# Nanobody substitutions against Biomphalaria apolipoprotein D-like protein

The target is an apolipoprotein D-like protein from Biomphalaria.

Target sequence: MMLTTFLLLALCLVTHGQQDLVLSQGSCPDIPVQLNFDLKRFEGYWKVYEAFGAPYMVGMSCVDFIFEQASDDGRYVNIRLEGDRDVKVLGFKIWTANEIYYGKGTVLDDVTDAGWSVLFGGKPDNYEDRTNYFILATDYVNYAIVYSCIQPAKLPIISESCFILLRRNGSPPAEVSTHKFILKSYGVNVTNLNKVNNYNCY

Starting nanobody, numbered sequentially along the chain: QVQLVESGGGLVQAGGSLRLSCAASGSILSTYVIGWYRQAPGKQRELVAAIFTDGSTTYADSVKGRFTLSRDNAKNTVYLQMNSLKPEDTAVYYCNVLFMPGYWGQGTQVTVSS

A model of the two together, with the target as the first chain:
Amino acid sequence: MMLTTFLLLALCLVTHGQQDLVLSQGSCPDIPVQLNFDLKRFEGYWKVYEAFGAPYMVGMSCVDFIFEQASDDGRYVNIRLEGDRDVKVLGFKIWTANEIYYGKGTVLDDVTDAGWSVLFGGKPDNYEDRTNYFILATDYVNYAIVYSCIQPAKLPIISESCFILLRRNGSPPAEVSTHKFILKSYGVNVTNLNKVNNYNCY
Amino acid sequence: QVQLVESGGGLVQAGGSLRLSCAASGSILSTYVIGWYRQAPGKQRELVAAIFTDGSTTYADSVKGRFTLSRDNAKNTVYLQMNSLKPEDTAVYYCNVLFMPGYWGQGTQVTVSS
């Protein structure tokens, strides 16, 4: 029983830990963020269309990011990631679990700079719990691009995450392709992006 | 299942060399970035070297130029060649999947005498 528990935890940790991380050598690129960022206009629900480097959402469908201003001065933001995960036994779907991850963001510099220090789950010693989010580009009404880059150890190894967000289920506007090209010019491997399953979302 | 077994440690005089081995099971080396860590008595475990799935390597400043990672895909093994060893390199050495919390093997002891 204890050996079975360790085996399941080890398999889960490997699957969610590194296999779904995007690791590379070097330092985090300094990519321009959305100018004159307005958190009030950014608030609300965003559907995750594509992502990489987010092991906690691997295997989830119908994934939403939700952003809510948490202070009047705009220096704090509540972040929520919600999605569905099918629970399967012997390859058969038994039920669907709704999973919710809570994060707290603190503005890194100016409230009009689209960058936050983010803690998910309140455990700052976990590399997934301590991260940053940069809103690289958004029109507030159709799309947004969120980028994260951290250096978890003192070696020049970085862990990157990227999220292509849409306000509505559907195809991204042409601006997303332009911003993917910009990301590539800063050395980000955008071929790591995988589509999230948003079919038949309730 | 992830299994990595360390071996090759021992006692060596300062300036000497040792080669540590990390024997992997299954497709671990083609799937994951592998790191070598060390832990000296009374200190935190630290990452000293890593080898990526494409074979590229990176090193901590304290060992760069003295330690070399390589792998032998036929033997499913990663090697840490440690040259110009110093007493400060004395530690238990571990290999693991990079940033995988929760499990550590027994490691292999390296002792560098002055």

All structures and binding effects here are computed predictions, not experimental measurements.

## CDR3 and target Asp129

Problem: Assess whether Pro101Lys damages predicted binding to the target.

Solution: It doesn't; predicted binding improves. Binder Pro101, in CDR3, has no stable contact, whereas the long, positively charged lysine forms a salt bridge with Asp129 in a target loop. That charge pairing probably explains the gain, and Lys101 is carried forward.

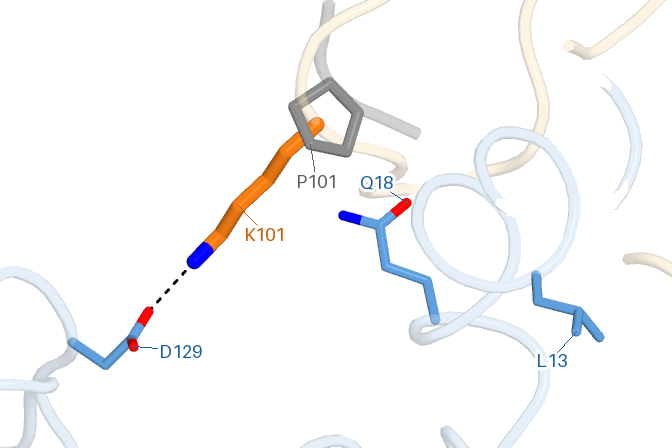
Pro101Lys near target Leu13, Gln18 and Asp129, with the old side chain gray, the new one orange and target residues blue. Here and below, any dashes link polar atoms that lie close in one sampled model; the text counts only contacts that most of the models share.

## Contacts around target Gln25 and Gln19

Problem: Is predicted binding lower or higher after Thr57Leu?

Solution: Lower. Binder Thr57, in CDR2, only grazes target Gln25. Leu57 makes a backbone hydrogen bond to it, while binder Thr58 gains its own bond to Gln25 and packs against target Leu155 and Pro156. These added contacts don't explain the decline. Thr57 stays.

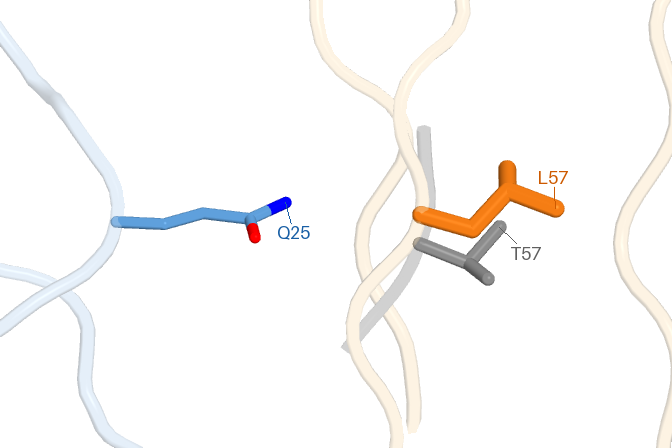
Thr57Leu beside target Gln25.

Problem: Would Tyr32Gln/Thr58Asn hurt how the binder sticks in the model?

Solution: No, it should help. In CDR1, Gln32 gives up the tyrosine's hydrogen bond and packing with target Gln19. In CDR2, Thr58 packs against target Gln25 and Ile157, whereas the Asn58 amide hydrogen-bonds to Gln25 and lies against target Leu155 and Pro156. Neither substitution is tested alone, so neither can take the credit. Both join the best design so far.

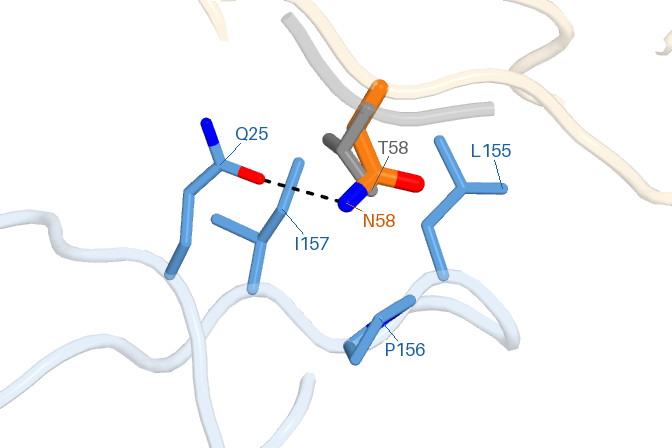
Thr58Asn among target Gln25, Leu155, Pro156 and Ile157.

Problem: Does Met100Gln/Lys101Leu improve predicted binding?

Solution: No, it makes predicted binding worse. Binder Met100 rests on target Gln19 and Lys101 pairs with target Asp129, but neither CDR3 replacement holds a contact. Uncharged leucine cannot form the salt bridge, a likely cost, although Gln100 may contribute. The pair is dropped.

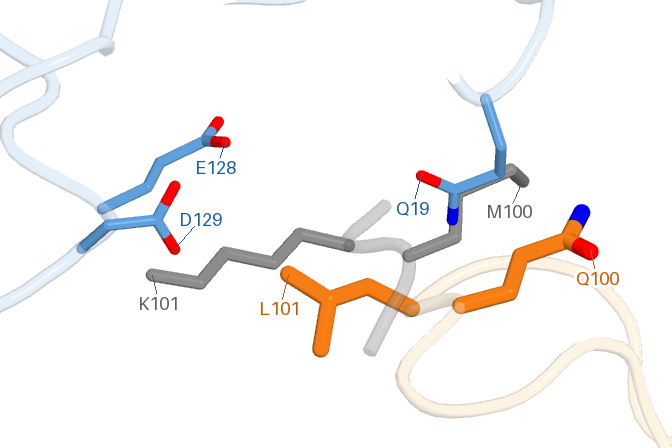
Met100Gln/Lys101Leu near target Gln19, Glu128 and Asp129.

## CDR2, CDR3 and the target surface around Leu23

Problem: Could you tell me whether Phe52Leu/Leu98Met improves predicted affinity?

Solution: No, predicted affinity drops sharply, and the variant has no reliable docked position. In the best design so far, CDR2 Phe52 covers target strand residues Leu23, Ser24, Gln25 and Ile157, while CDR3 Leu98 shares Leu23 and Ile157. A smaller leucine and a more flexible methionine may loosen this hydrophobic cluster. Neither is kept.

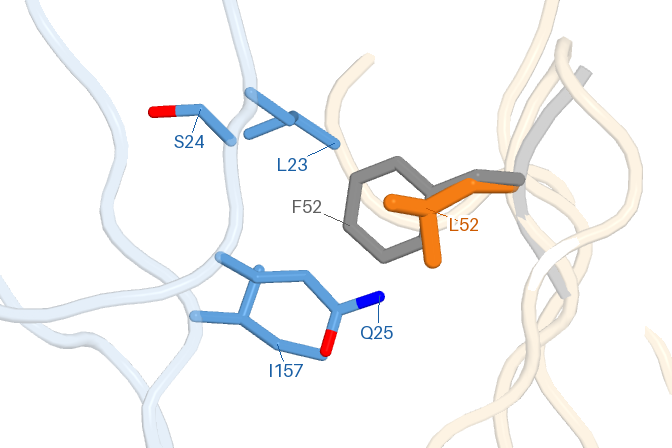
Phe52Leu, laid onto the earlier design's pose, with target Leu23, Ser24, Gln25 and Ile157.

Problem: Assess whether Met100Leu damages predicted binding.

Solution: It doesn't; predicted binding is about the same. Methionine's packing against target Gln19 gives way to leucine's faint contact with target Gln18 and Gln19. This CDR3 contact therefore seems to matter little, which points toward Lys101 as the costlier loss in Met100Gln/Lys101Leu. Met100 stays.

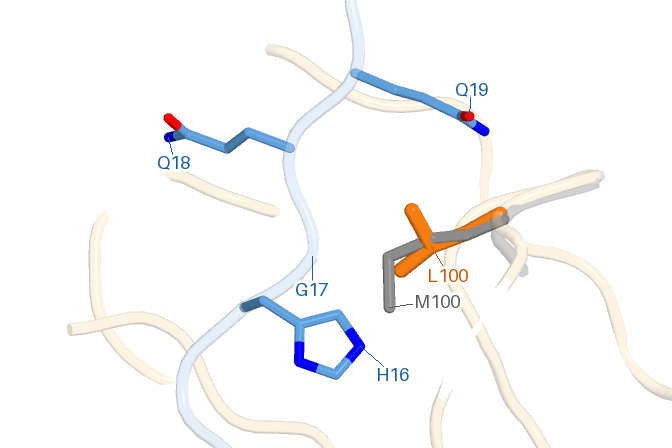
Met100Leu, with the old binder laid onto the new pose, near target His16, Gly17, Gln18 and Gln19.

Problem: Is predicted binding lower or higher after Ala50Pro/Phe99Tyr?

Solution: Much lower, with no dependable placement on the target. Beforehand, CDR2 Ala50 just brushes target Ile157, and CDR3 Phe99 packs against target Leu23, Pro152 and Ala153. Proline could distort the binder's backbone, but this variant alone cannot separate the two effects. It is discarded.

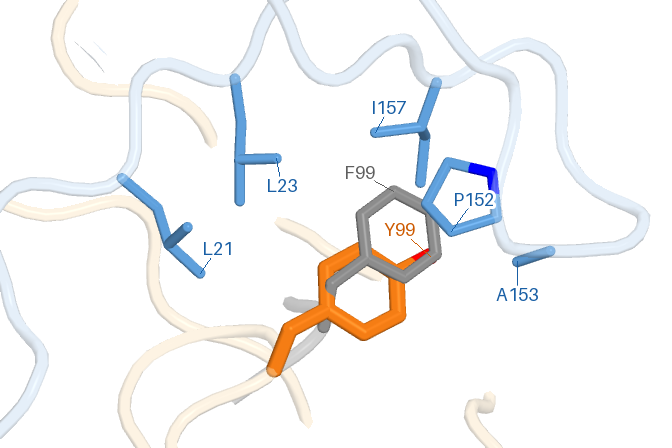
Phe99Tyr with target Leu21, Leu23, Pro152, Ala153 and Ile157.

Problem: Would Ser56Glu/Asn58Phe hurt how the binder sticks in the model?

Solution: Yes, it's predicted to hurt badly, leaving the binding arrangement uncertain. Both existing CDR2 residues hydrogen-bond to target Gln25. Glutamate is longer than serine and charged, and phenylalanine's ring cannot replace an amide's hydrogen bonding, so both links may be lost. Ser56 and Asn58 stay.

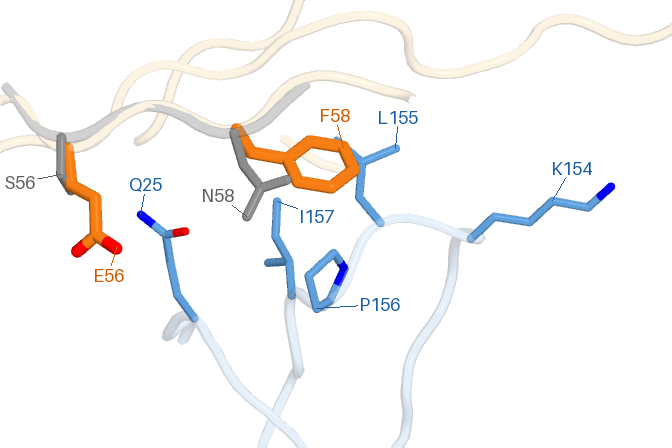
Ser56Glu/Asn58Phe, laid onto the earlier design's pose, near target Gln25, Lys154, Leu155, Pro156 and Ile157.

Problem: Does Ser56Thr improve predicted binding?

Solution: No, it makes predicted binding worse. Threonine keeps both the hydroxyl and the hydrogen bond to target Gln25, so the contacts don't account for the loss. Its extra methyl group may fit poorly in CDR2. Serine is retained.

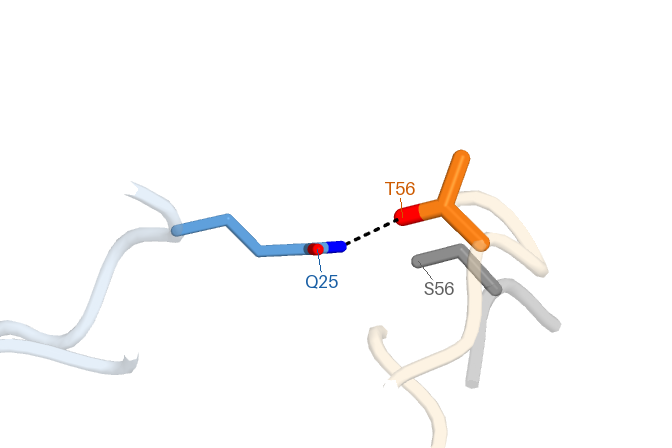
Ser56Thr beside target Gln25.

Problem: Can you say whether Phe52Ser/Thr57Val improves predicted affinity?

Solution: No, predicted affinity falls steeply, and no convincing complex emerges. Small, polar serine cannot cover target Leu23 and Ile157 as the binder's Phe52 ring does. That seems the likelier cause, though Val57, which removes a hydroxyl near target Gln25, may add to it. Both CDR2 substitutions are dropped.

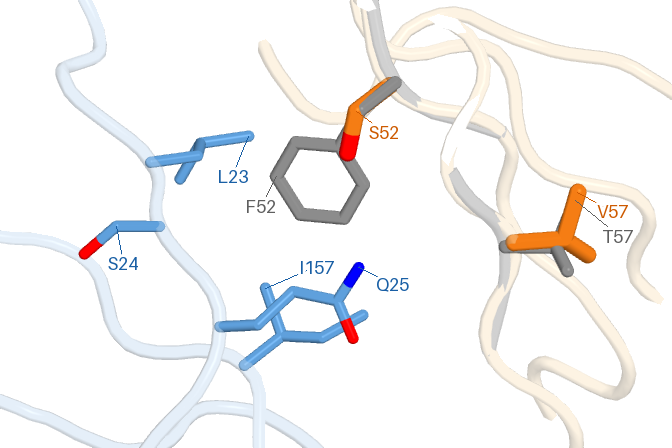
Phe52Ser/Thr57Val, laid onto the earlier design's pose, with target Leu23, Ser24, Gln25 and Ile157.

Problem: Assess whether Ala50Leu damages predicted binding.

Solution: It does; predicted binding suffers greatly, and the model cannot place the binder with confidence. Binder Ala50 only skims target Ile157, but light contact need not mean spare room. Together with the proline variant, this suggests that the position needs a small residue. Ala50 stays.

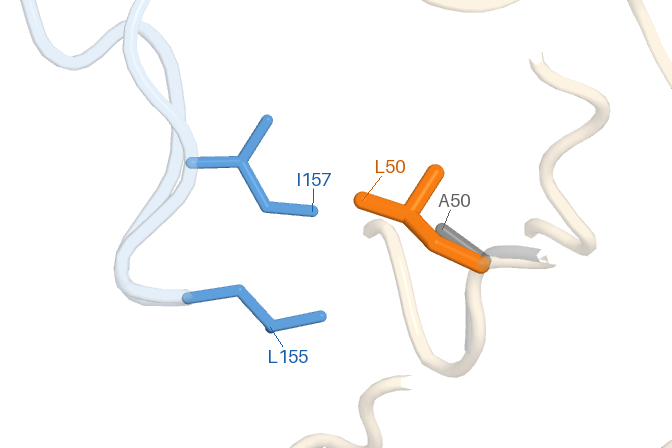
Ala50Leu, laid onto the earlier design's pose, near target Leu155 and Ile157.

Problem: Is predicted binding lower or higher after Phe52Leu/Ser56Asn?

Solution: Far lower, without a trustworthy docked structure. The variant removes the CDR2 ring lying over target Leu23 and Ile157 and replaces the hydroxyl bonded to target Gln25 with a larger amide. Every variant lacking Phe52 fares badly, which suggests the ring matters, but each carries a second substitution. The pair is not kept.

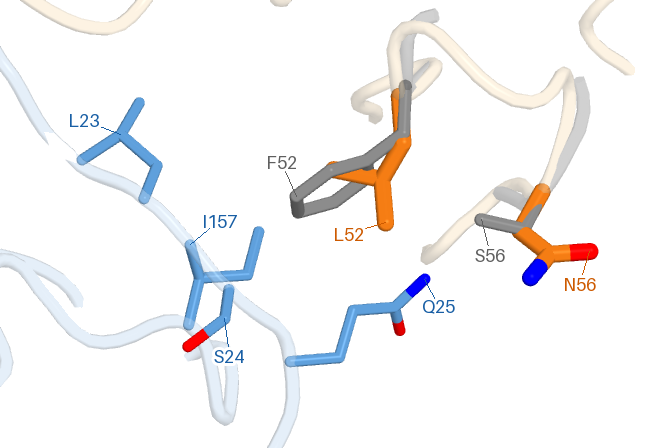
Phe52Leu/Ser56Asn, laid onto the earlier design's pose, with target Leu23, Ser24, Gln25 and Ile157.

Problem: Would Tyr59Met/Phe99Tyr hurt how the binder sticks in the model?

Solution: No, it should help. Binder position 59, in CDR2, only grazes target Leu155 with either residue. CDR3 Tyr99 preserves the ring's packing against target Leu23, Pro152 and Ala153, adds packing against target Ile157, and hydrogen-bonds to that residue's backbone. The added hydroxyl is a plausible source of the gain, though Met59 may contribute. The result also suggests that proline was the trouble in Ala50Pro/Phe99Tyr. Met59 and Tyr99 are carried forward.

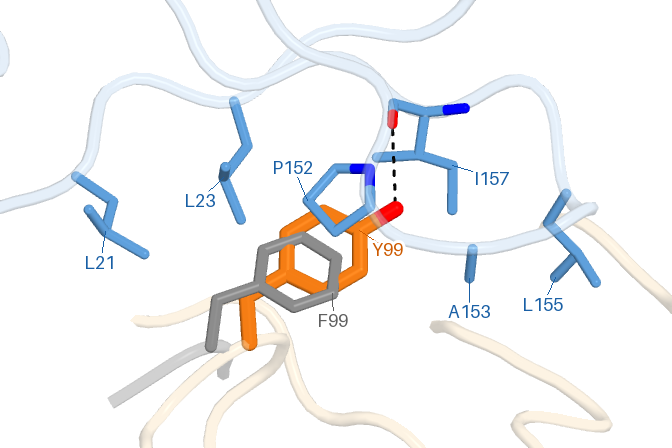
Phe99Tyr among target Leu21, Leu23, Pro152, Ala153, Leu155 and Ile157.

## CDR1 and its neighbors

Problem: Does Val33Met improve predicted binding?

Solution: No, it makes predicted binding far worse, and the binder's placement becomes unreliable. Compact Val33, in CDR1, packs against target Leu23. Methionine is also hydrophobic but longer, and may crowd the other binder residues gathered there. Valine stays.

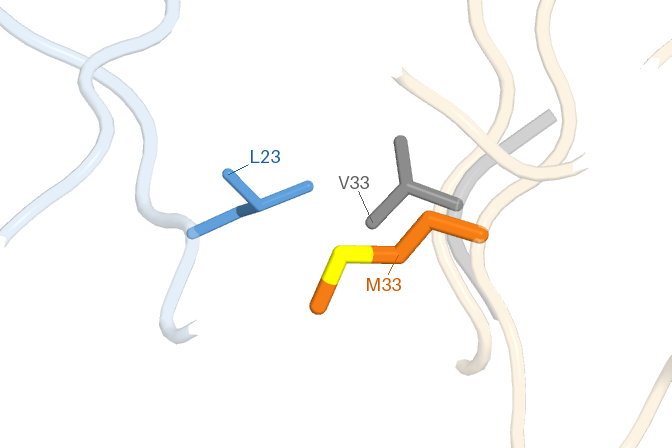
Val33Met beside target Leu23.

Problem: Could you tell me whether Val33Ile/Ser56Asn improves predicted affinity?

Solution: No, predicted affinity drops sharply. Binder Ile33 still packs against target Leu23, but binder Phe52 loses its contact there, perhaps displaced by the extra bulk. Meanwhile, CDR2 Asn56 lacks serine's hydrogen bond and scarcely reaches target Gln25. Either substitution could be responsible, and neither is kept.

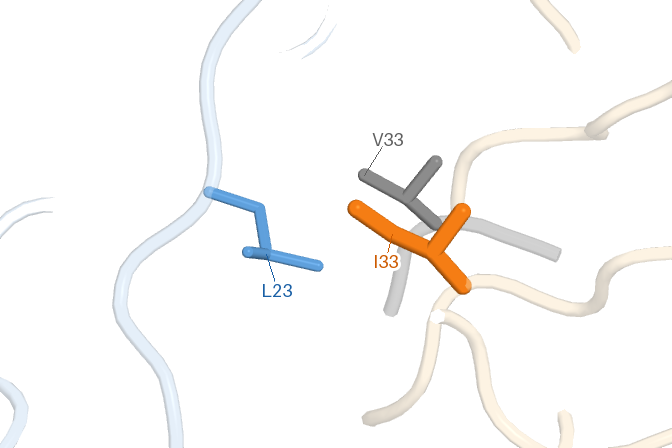
Val33Ile beside target Leu23.

## The whole interface

The best design overall carries Tyr32Gln/Thr58Asn/Tyr59Met/Phe99Tyr/Pro101Lys. It has a confidently modelled interface and is predicted to bind far better than the starting nanobody.

Final sequence: QVQLVESGGGLVQAGGSLRLSCAASGSILSTQVIGWYRQAPGKQRELVAAIFTDGSTNMADSVKGRFTLSRDNAKNTVYLQMNSLKPEDTAVYYCNVLYMKGYWGQGTQVTVSS

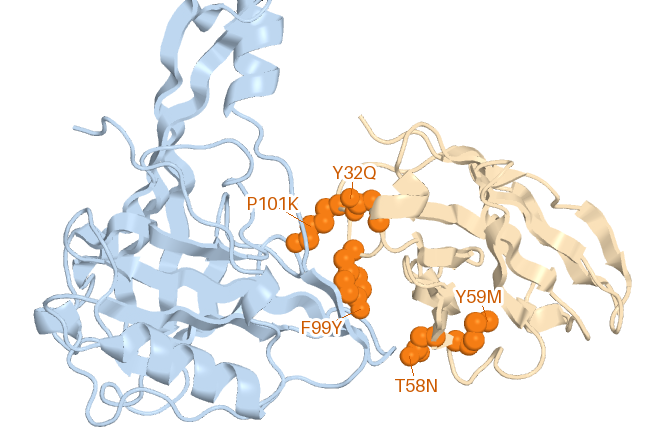
The final complex, with the target pale blue, the binder pale orange and side chains that differ from the start shown as orange spheres.

The predictions favor close hydrophobic packing around target Leu23 and Ile157, supplied by a compact Val33, an aromatic Phe52, an aliphatic Leu98 and Tyr99, which also hydrogen-bonds to the target backbone. Binder framework residue Leu47 extends the packing to target Ala153 and Leu155. Around this core, they favor small polar partners for target Gln25, namely binder Ser56 and Asn58, and a positive charge at binder position 101 to meet target Asp129. Contact with target Gln19 appears less important.

They disfavor larger side chains at binder positions 33, 50 and 56, leucine at 57, and losing the ring at 52 or the charge at 101, though several of these lessons rest on paired substitutions.